Researcher: The target is the tRNA threonylcarbamoyladenosine biosynthesis protein TsaE from Acidobacteriota: MTTPVSLPAGEWVTATPEETYGLGARLGNSLVGGETLLLDGPLGAGKTVFAKGIASALDIDETEVTSPSFTLVNKYAGRLTLYHLDLYRLPEGASAAHAVDLDELLEDEGAVIIIEWAARMGRYRLPPPVWRVSITGDGEEPRRIAIQQRG

The starting nanobody, numbered sequentially along its chain, is: QVQLVESGGGSVQAGGSLRLSCAASGTISDFSVVGWFRQAPGKEREGVAALRVRFEVTYYADSVKGRFTVSLDNAKNTVYLQMNSLKPEDTALYYCAADKSLFGGKLRPGNYDYWGQGTQVTVSA

The two are predicted to dock like this:
């Protein structure tokens, strides 16, 4: 009988995109449903690679996982339902959460929700548990990834 | 030229255990993923287990979950497959494989560039 994998809170350095993917997979293995993950970082930092890692741990075909910058919300079915949101193109304010029907998505209490560019929502209150994943670095440089609980 | 060498195969009665080892001639941490595959006579090669090296994330085929464990010993430059509660249907030639850049599809044999020669596991009723 295996023990549950603990969430990899803390700070990490990844030297390659494959390692960024692997950290995402480790996080995904710790998910039990109901988590909201705020995924922050500049364009090209590796947010989609990290999300693909999470998806792989949820038994989702990660080749189907793409940044939802135009669709706003992508839904995937796996071990858990995954909603992947990208608010980059939305104006800041309460309307961003409305534009993606976030209240409705949150009613799926067993789902995992990944939100890119969550600052666009302003003061919108997310029910716990909420985790923040911050990725910095660019180009060929290592990435610094912080995984922190926010609620 | 990286070489992978499997060892630890053999014959065992059903319910028994074996531990397979995969030693790399280079540094095992140069790979992103190491996988175990098996091929029974007349069947296609299939994925059994995989391990992502840096964060030691493990994956298992449904048929072996709870019975098999993949692990890494960096000091010995070796990946292990612990096989417990063995069944006759586990009889196969077992291969170690590795890849330097694999993201997904870690149980698909076509995605791996480096392969060992295989070690035979035979489980008698």
């Amino acid at each position: 009988m295996t023990t549950p994998v603990s969430l990899p809170a803390g700070e990490w350095v990844t030297a390659t995109p494959e390692e960024t993917y692997g950290l995402g997979a480790r996080l995904g293995n710790s998910l039990v449903g109901g988590e909201t993950l705020l995924l922050d970082g500049p364009l090209g930092a590796g947010k989609t690679v990290f999300a693909k890692g999470i998806a792989s741990a949820l038994d989702i075909d990660e080749t189907e996982v793409t940044s939802p910058s135009f669709t706003l919300v992508n839904k995937y079915a796996g071990r858990l339902t995954l909603y992947h949101l990208d608010l980059y193109r939305l104006p800041e304010g309460a309307s961003a959460a409305h534009a993606v029907d976030l209240d409705e998505l949150l009613e799926d209490e067993g789902a995992v929700i990944i939100i890119e560019w969550a600052a666009r929502m302003g003061r919108y209150r997310l029910p716990p548990p909420v985790w923040r994943v911050s990725i910095t670095g660019d180009g060929e440089e290592p990435r610094r990834i912080a995984i922190q609980q926010r609620g | 030229q990286v070489q992978l060498v499997e060892s630890g195969g053999g014959s065992v009665q059903a319910g028994g255990s074996l531990r397979l080892s995969c030693a790399a001639s280079g540094t095992i941490s140069d790979f992103s993923v190491v996988g175990w595959f098996r091929q029974a006579p007349g069947k296609e090669r299939e994925g059994v287990a995989a391990l992502r090296v840096r964060f030691e994330v493990t994956y298992y085929a449904d048929s072996v979950k709870g019975r098999f464990t993949v692990s890494l010993d960096n000091a010995k430059n070796t990946v292990y497959l612990q096989m417990n509660s063995l069944k006759p249907e586990d009889t196969a030639l077992y291969y170690c494989a590795a890849d330097k850049s694999l993201f997904g599809g870690k149980l698909r044999p076509g995605n791996y560039d480096y392969w060992g020669q295989g070690t035979q596991v035979t489980v008698s009723a």

Modeller: Every structure and every effect on binding here is predicted rather than measured.

Researcher: What does S101N/G105V do in the nanobody's CDR3?

Modeller: The modelled interaction gets weaker. Ser101 originally just brushes the target's Glu18, and Gly105 its Glu62. The mutant has no reliable pose, so neither substitution can be singled out.

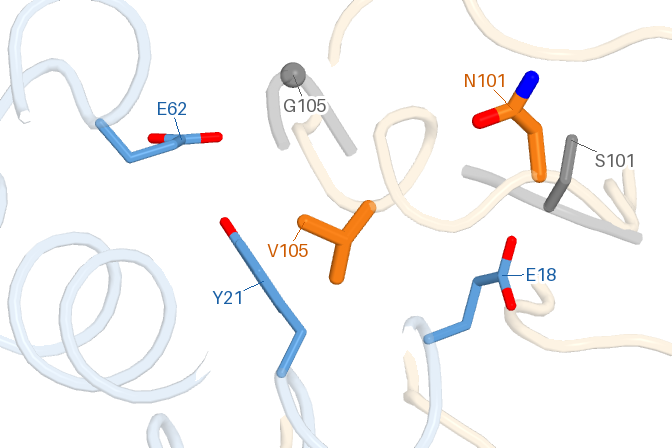
S101N/G105V overlaid on the earlier pose, with old side chains gray, new ones orange, and target Glu18, Tyr21 and Glu62 blue. Here and below, any dashes link polar atoms that lie close in one sampled model; the text counts only contacts that most of the models share.

Researcher: And G105R by itself?

Modeller: That is a large predicted loss. Arginine might seem suited to replace a glycine beside the target's acidic Glu62, but no dependable binding arrangement emerges. A nearby opposite charge is apparently not enough in this sequence.

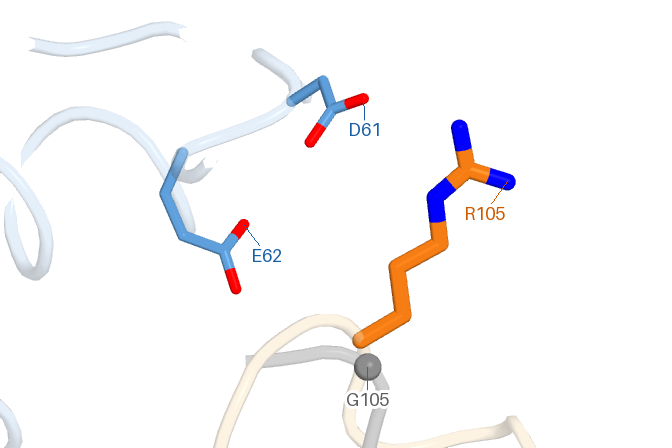
G105R overlaid on the earlier pose, near target Asp61 and Glu62.

Researcher: How does S101R fare?

Modeller: It ranks lower. A long, positive side chain replaces the small serine at the edge of the target's Glu18, and the placement again becomes uncertain. The starting design remains the parent sequence.

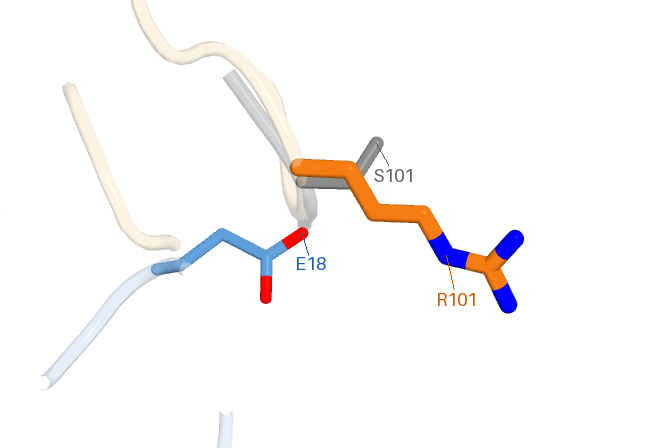
S101R with target Glu18.

Researcher: What about R52M, in CDR2?

Modeller: The modelled interaction gets stronger. Arg52 hydrogen-bonds to the backbone of the target's Glu18 and rests against Tyr21. Methionine gives up that bond but lies against both Tyr21 and Ala25, so a flexible, nonpolar side chain probably suits this helix face better.

Other contacts shift too. The binder's Val57 reaches Asn29, Tyr59 meets Ser56, and Lys65 forms a salt bridge with Asp59, while Arg54 loses its bond to the Val13 backbone and Phe55 leaves Trp12 and Thr14. R52M enters the parent sequence.

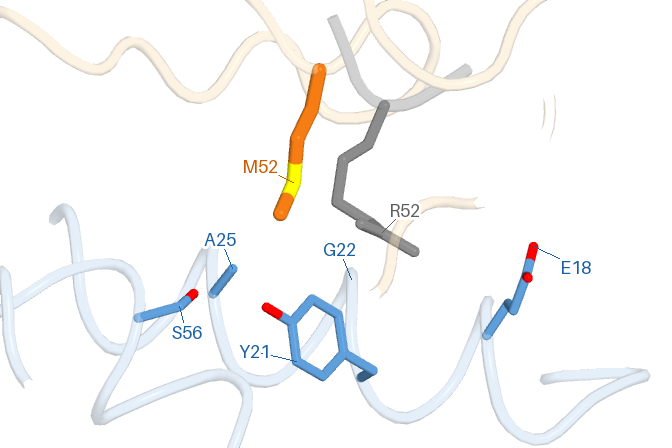
R52M with target Glu18, Tyr21, Gly22, Ala25 and Ser56.

Researcher: On that background, what does T58R/G105R give?

Modeller: A predicted gain. Neither old residue has a lasting target contact in the parent sequence. Now Arg58 in CDR2 grazes the target's Asn29, and Arg105 lies against Asp61, in an acidic loop that plausibly welcomes positive charge.

G105R alone is strongly unfavorable in the starting design, so its effect may depend on Met52 or Arg58. The gain cannot be divided between the two substitutions, and both are carried forward.

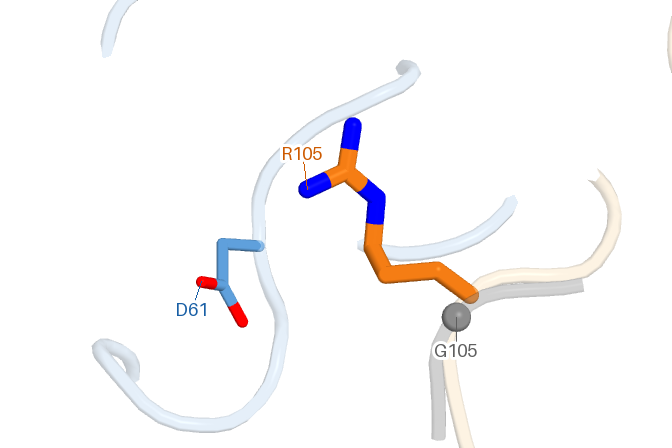
G105R with target Asp61.

Researcher: What happens with F103Y in CDR3?

Modeller: The ranking is essentially unchanged. Phe103 covers the target's Pro17, Glu18 and Tyr21. Tyrosine keeps the last two and trades Pro17 for a hydrogen bond to the Glu18 backbone, seemingly an even exchange. The parent sequence keeps phenylalanine.

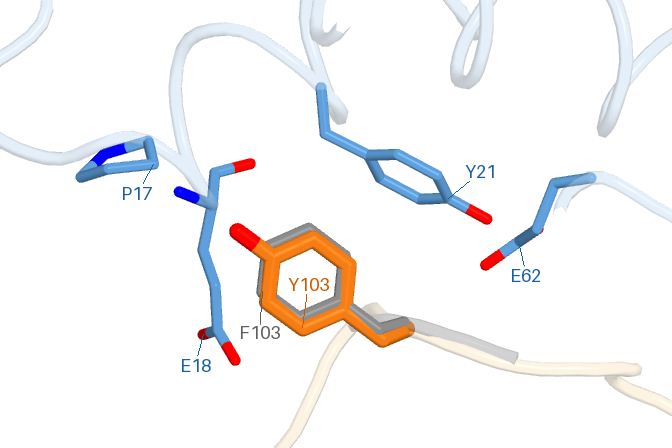
F103Y with target Pro17, Glu18, Tyr21 and Glu62.

Researcher: And F55H/V57T in CDR2?

Modeller: The pair is computed to be strongly unfavorable. Phe55 sits on the target's Glu19, Gly22 and Leu23, and Val57 on Ala25, Arg26 and Asn29. With both replaced, there is no trustworthy pose. The new residues are similar in shape but more polar, which suggests this stretch of helix prefers nonpolar cover, though either substitution could be responsible.

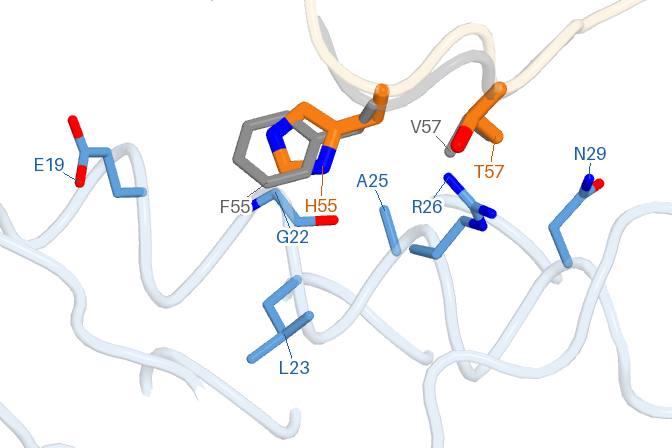
F55H/V57T overlaid on the earlier pose, with target Glu19, Gly22, Leu23, Ala25, Arg26 and Asn29.

Researcher: How does Y59Q/S101R compare with the parent sequence?

Modeller: It ranks lower. Tyr59 in CDR2 both leans on and hydrogen-bonds to the target's Ser56, whereas glutamine only bonds to its backbone. Ser101, which by now hydrogen-bonds to Glu18, becomes an arginine with no persistent contact. The binder's Met52 also loses Tyr21, although Arg54 settles against Glu19. The result agrees with the earlier S101R mutant, but Y59Q may contribute.

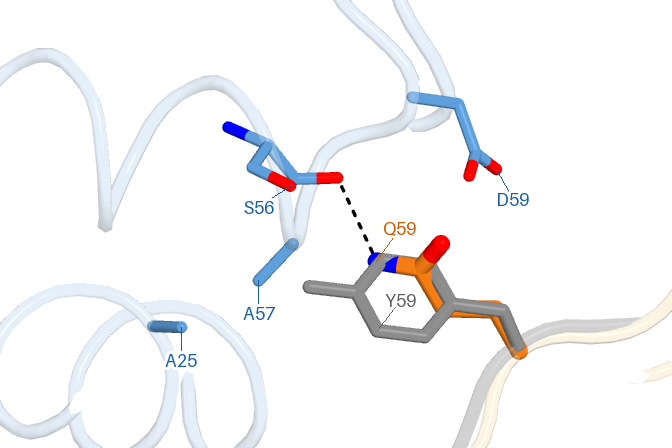
Y59Q with target Ala25, Ser56, Ala57 and Asp59.

Researcher: What does K106F do in CDR3?

Modeller: The modelled interaction gets much weaker. Lys106 donates a hydrogen bond to the target's Tyr21, which phenylalanine cannot do, and the mutant finds no convincing pose. The missing bond, the lost charge or the ring's bulk could each matter.

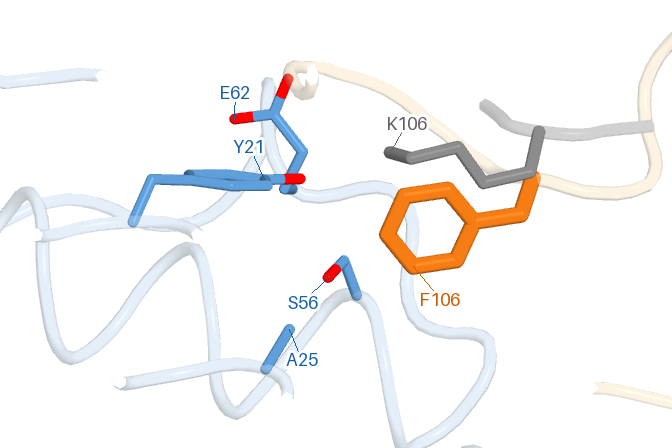
K106F with target Tyr21, Ala25, Ser56 and Glu62.

Researcher: And M52Y?

Modeller: A large predicted loss. Tyrosine touches the target's Tyr21 and Ala25 just as methionine does, so its own contacts don't explain this. Elsewhere, the binder's Arg54 gains contacts with Val13 and Glu19, and Phe55 with Trp12, while Leu102 leaves Glu18 and Lys106 loses its bond to Tyr21. The rigid ring may shift the nanobody at CDR3's expense.

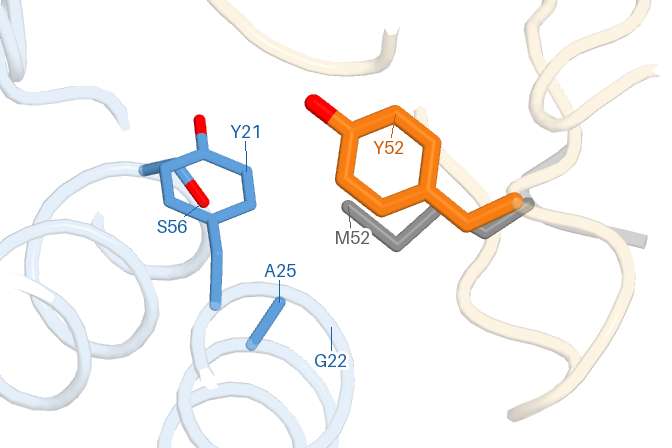
M52Y with target Tyr21, Gly22, Ala25 and Ser56.

Researcher: What is the effect of F103L?

Modeller: It is computed to be unfavorable. Leucine still meets the target's Glu18 and Tyr21 but no longer reaches Pro17. Tyrosine also loses Pro17 without a penalty, so its ring or its extra hydrogen bond probably supplies something leucine lacks.

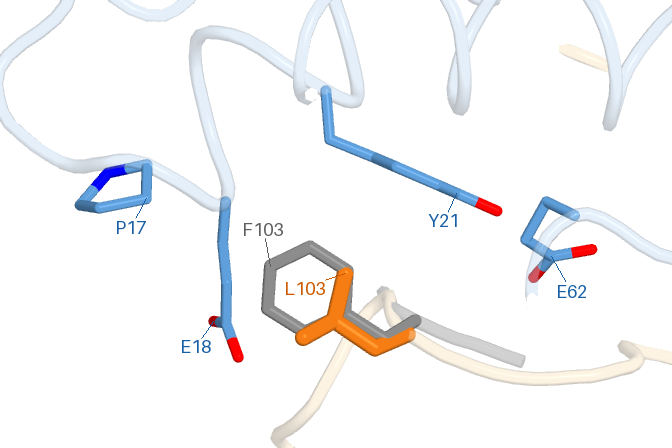
F103L with target Pro17, Glu18, Tyr21 and Glu62.

Researcher: What about Y59M/L102F?

Modeller: That mutant ranks far lower. Met59 exchanges tyrosine's contacts with the target's Ser56 for one with Ala57. In CDR3, Phe102 keeps leucine's contacts with Glu18 and Tyr21 and adds a backbone hydrogen bond to Tyr21.

The binder's Arg105 gains Ile60 and a salt bridge to Asp59, and Lys106 bonds to Ser56. Against that, Phe55 loses Leu23, Lys65 its salt bridge to Asp59, and Ser101 its bond to Glu18. These mixed changes don't explain so large a drop or show which substitution causes it.

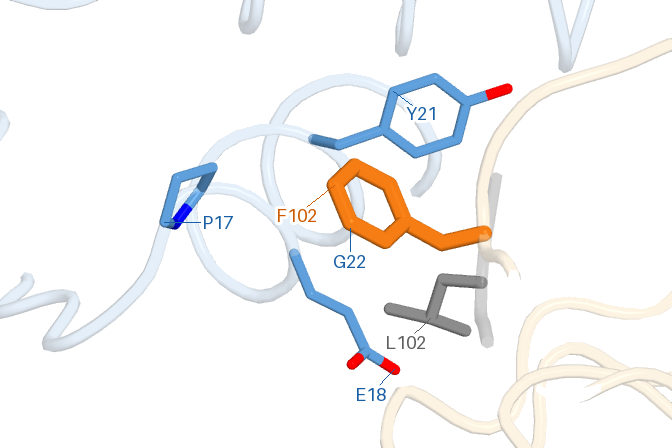
L102F with target Pro17, Glu18, Tyr21 and Gly22.

Researcher: How does F103N do?

Modeller: The modelled interaction weakens sharply. The small, polar asparagine gives up the target's Pro17, Glu18 and Tyr21 and only skims Glu62, and the binder's Ser101 loses its bond to Glu18. Together with the tyrosine and leucine mutants, this points to a need for a broad aromatic surface at 103.

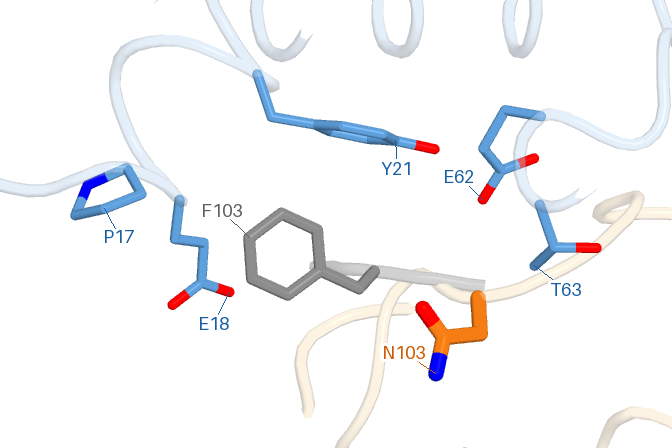
F103N with target Pro17, Glu18, Tyr21, Glu62 and Thr63.

Researcher: And Y59L?

Modeller: It ranks higher. Leucine gives up tyrosine's hydrogen bond to the target's Ser56 and only lightly touches Ser56, Ala57 and Asp59. The binder's Arg54 now lies against Glu19 and Leu102 makes a backbone hydrogen bond to Glu18, while Met52 loses Tyr21 and Phe55 loses Glu19 and Leu23. A more compact side chain may let the nanobody seat differently, but the contacts give no clear reason. Y59L joins the parent sequence.

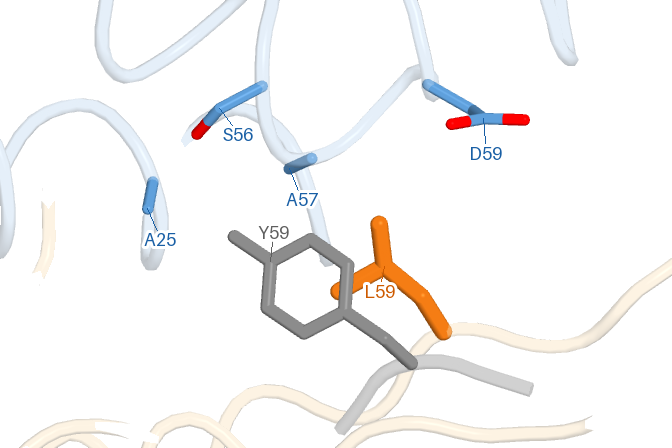
Y59L with target Ala25, Ser56, Ala57 and Asp59.

Researcher: What does L59G do from there?

Modeller: It brings a large predicted loss. Glycine keeps none of leucine's light contacts with the target's Ser56, Ala57 and Asp59. The binder's Phe55 regains Glu19 and Leu23, but the new Arg54 and Leu102 contacts disappear. Some bulk seems necessary at 59, perhaps also because glycine loosens the backbone.

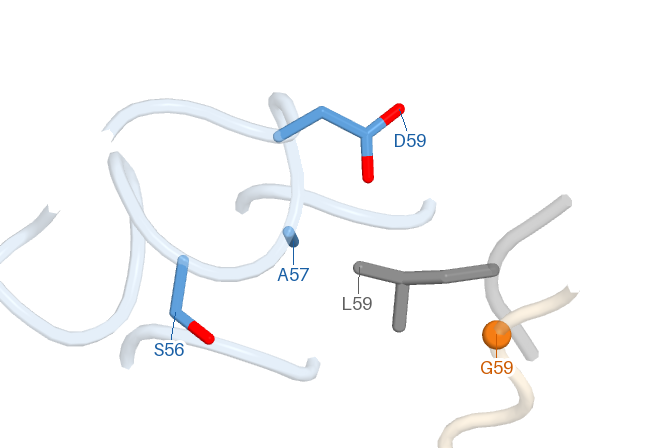
L59G with target Ser56, Ala57 and Asp59.

Researcher: And R105G/K106S?

Modeller: It is computed to be highly unfavorable. In the parent sequence, Arg105 forms a salt bridge with the target's Asp59 and rests on Asp61, while Lys106 hydrogen-bonds to Tyr21. The mutant has no well-defined pose. Removing two positive charges near an acidic loop is a likely cause, though their separate shares are unknown.

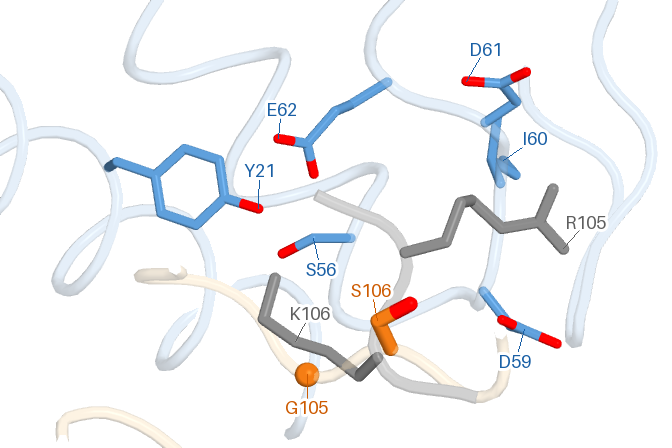
R105G/K106S overlaid on the earlier pose, with target Tyr21, Ser56, Asp59, Ile60, Asp61 and Glu62.

Researcher: Which design is best overall?

Modeller: The one carrying R52M/T58R/Y59L/G105R. It ranks far higher than the start, with a predicted interface of moderate confidence: QVQLVESGGGSVQAGGSLRLSCAASGTISDFSVVGWFRQAPGKEREGVAALMVRFEVRLYADSVKGRFTVSLDNAKNTVYLQMNSLKPEDTALYYCAADKSLFGRKLRPGNYDYWGQGTQVTVSA

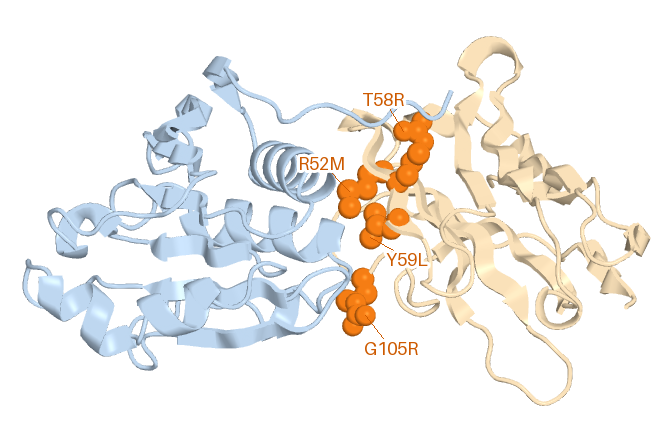
The whole final complex, with the target pale blue, the nanobody pale orange and side chains that differ from the start as orange spheres.

Researcher: What does this target want from a binder?

Modeller: The predictions favor mostly nonpolar cover for the target helix running from Pro17 to Asn29. In CDR2, that means flexible Met52 on Ala25, Phe55 on Gly22 and Arg26, and Val57 on Ala25, Arg26 and Asn29, with Arg54 adding a salt bridge to Glu19. In CDR3, it means Leu102 and an aromatic residue at 103 over Glu18 and Tyr21.

Around the target's acidic loop, they favor the Gly104 backbone bonding to Glu62, Arg105 pairing with Asp59 in the improved background, and Lys106 bonding to nearby Tyr21. Leucine is preferred at binder position 59.

They disfavor tyrosine or arginine at 52, glycine at 59, arginine at 101, leucine or asparagine at 103, and phenylalanine at 106, as well as making 55 and 57 polar together or removing both charges at 105 and 106.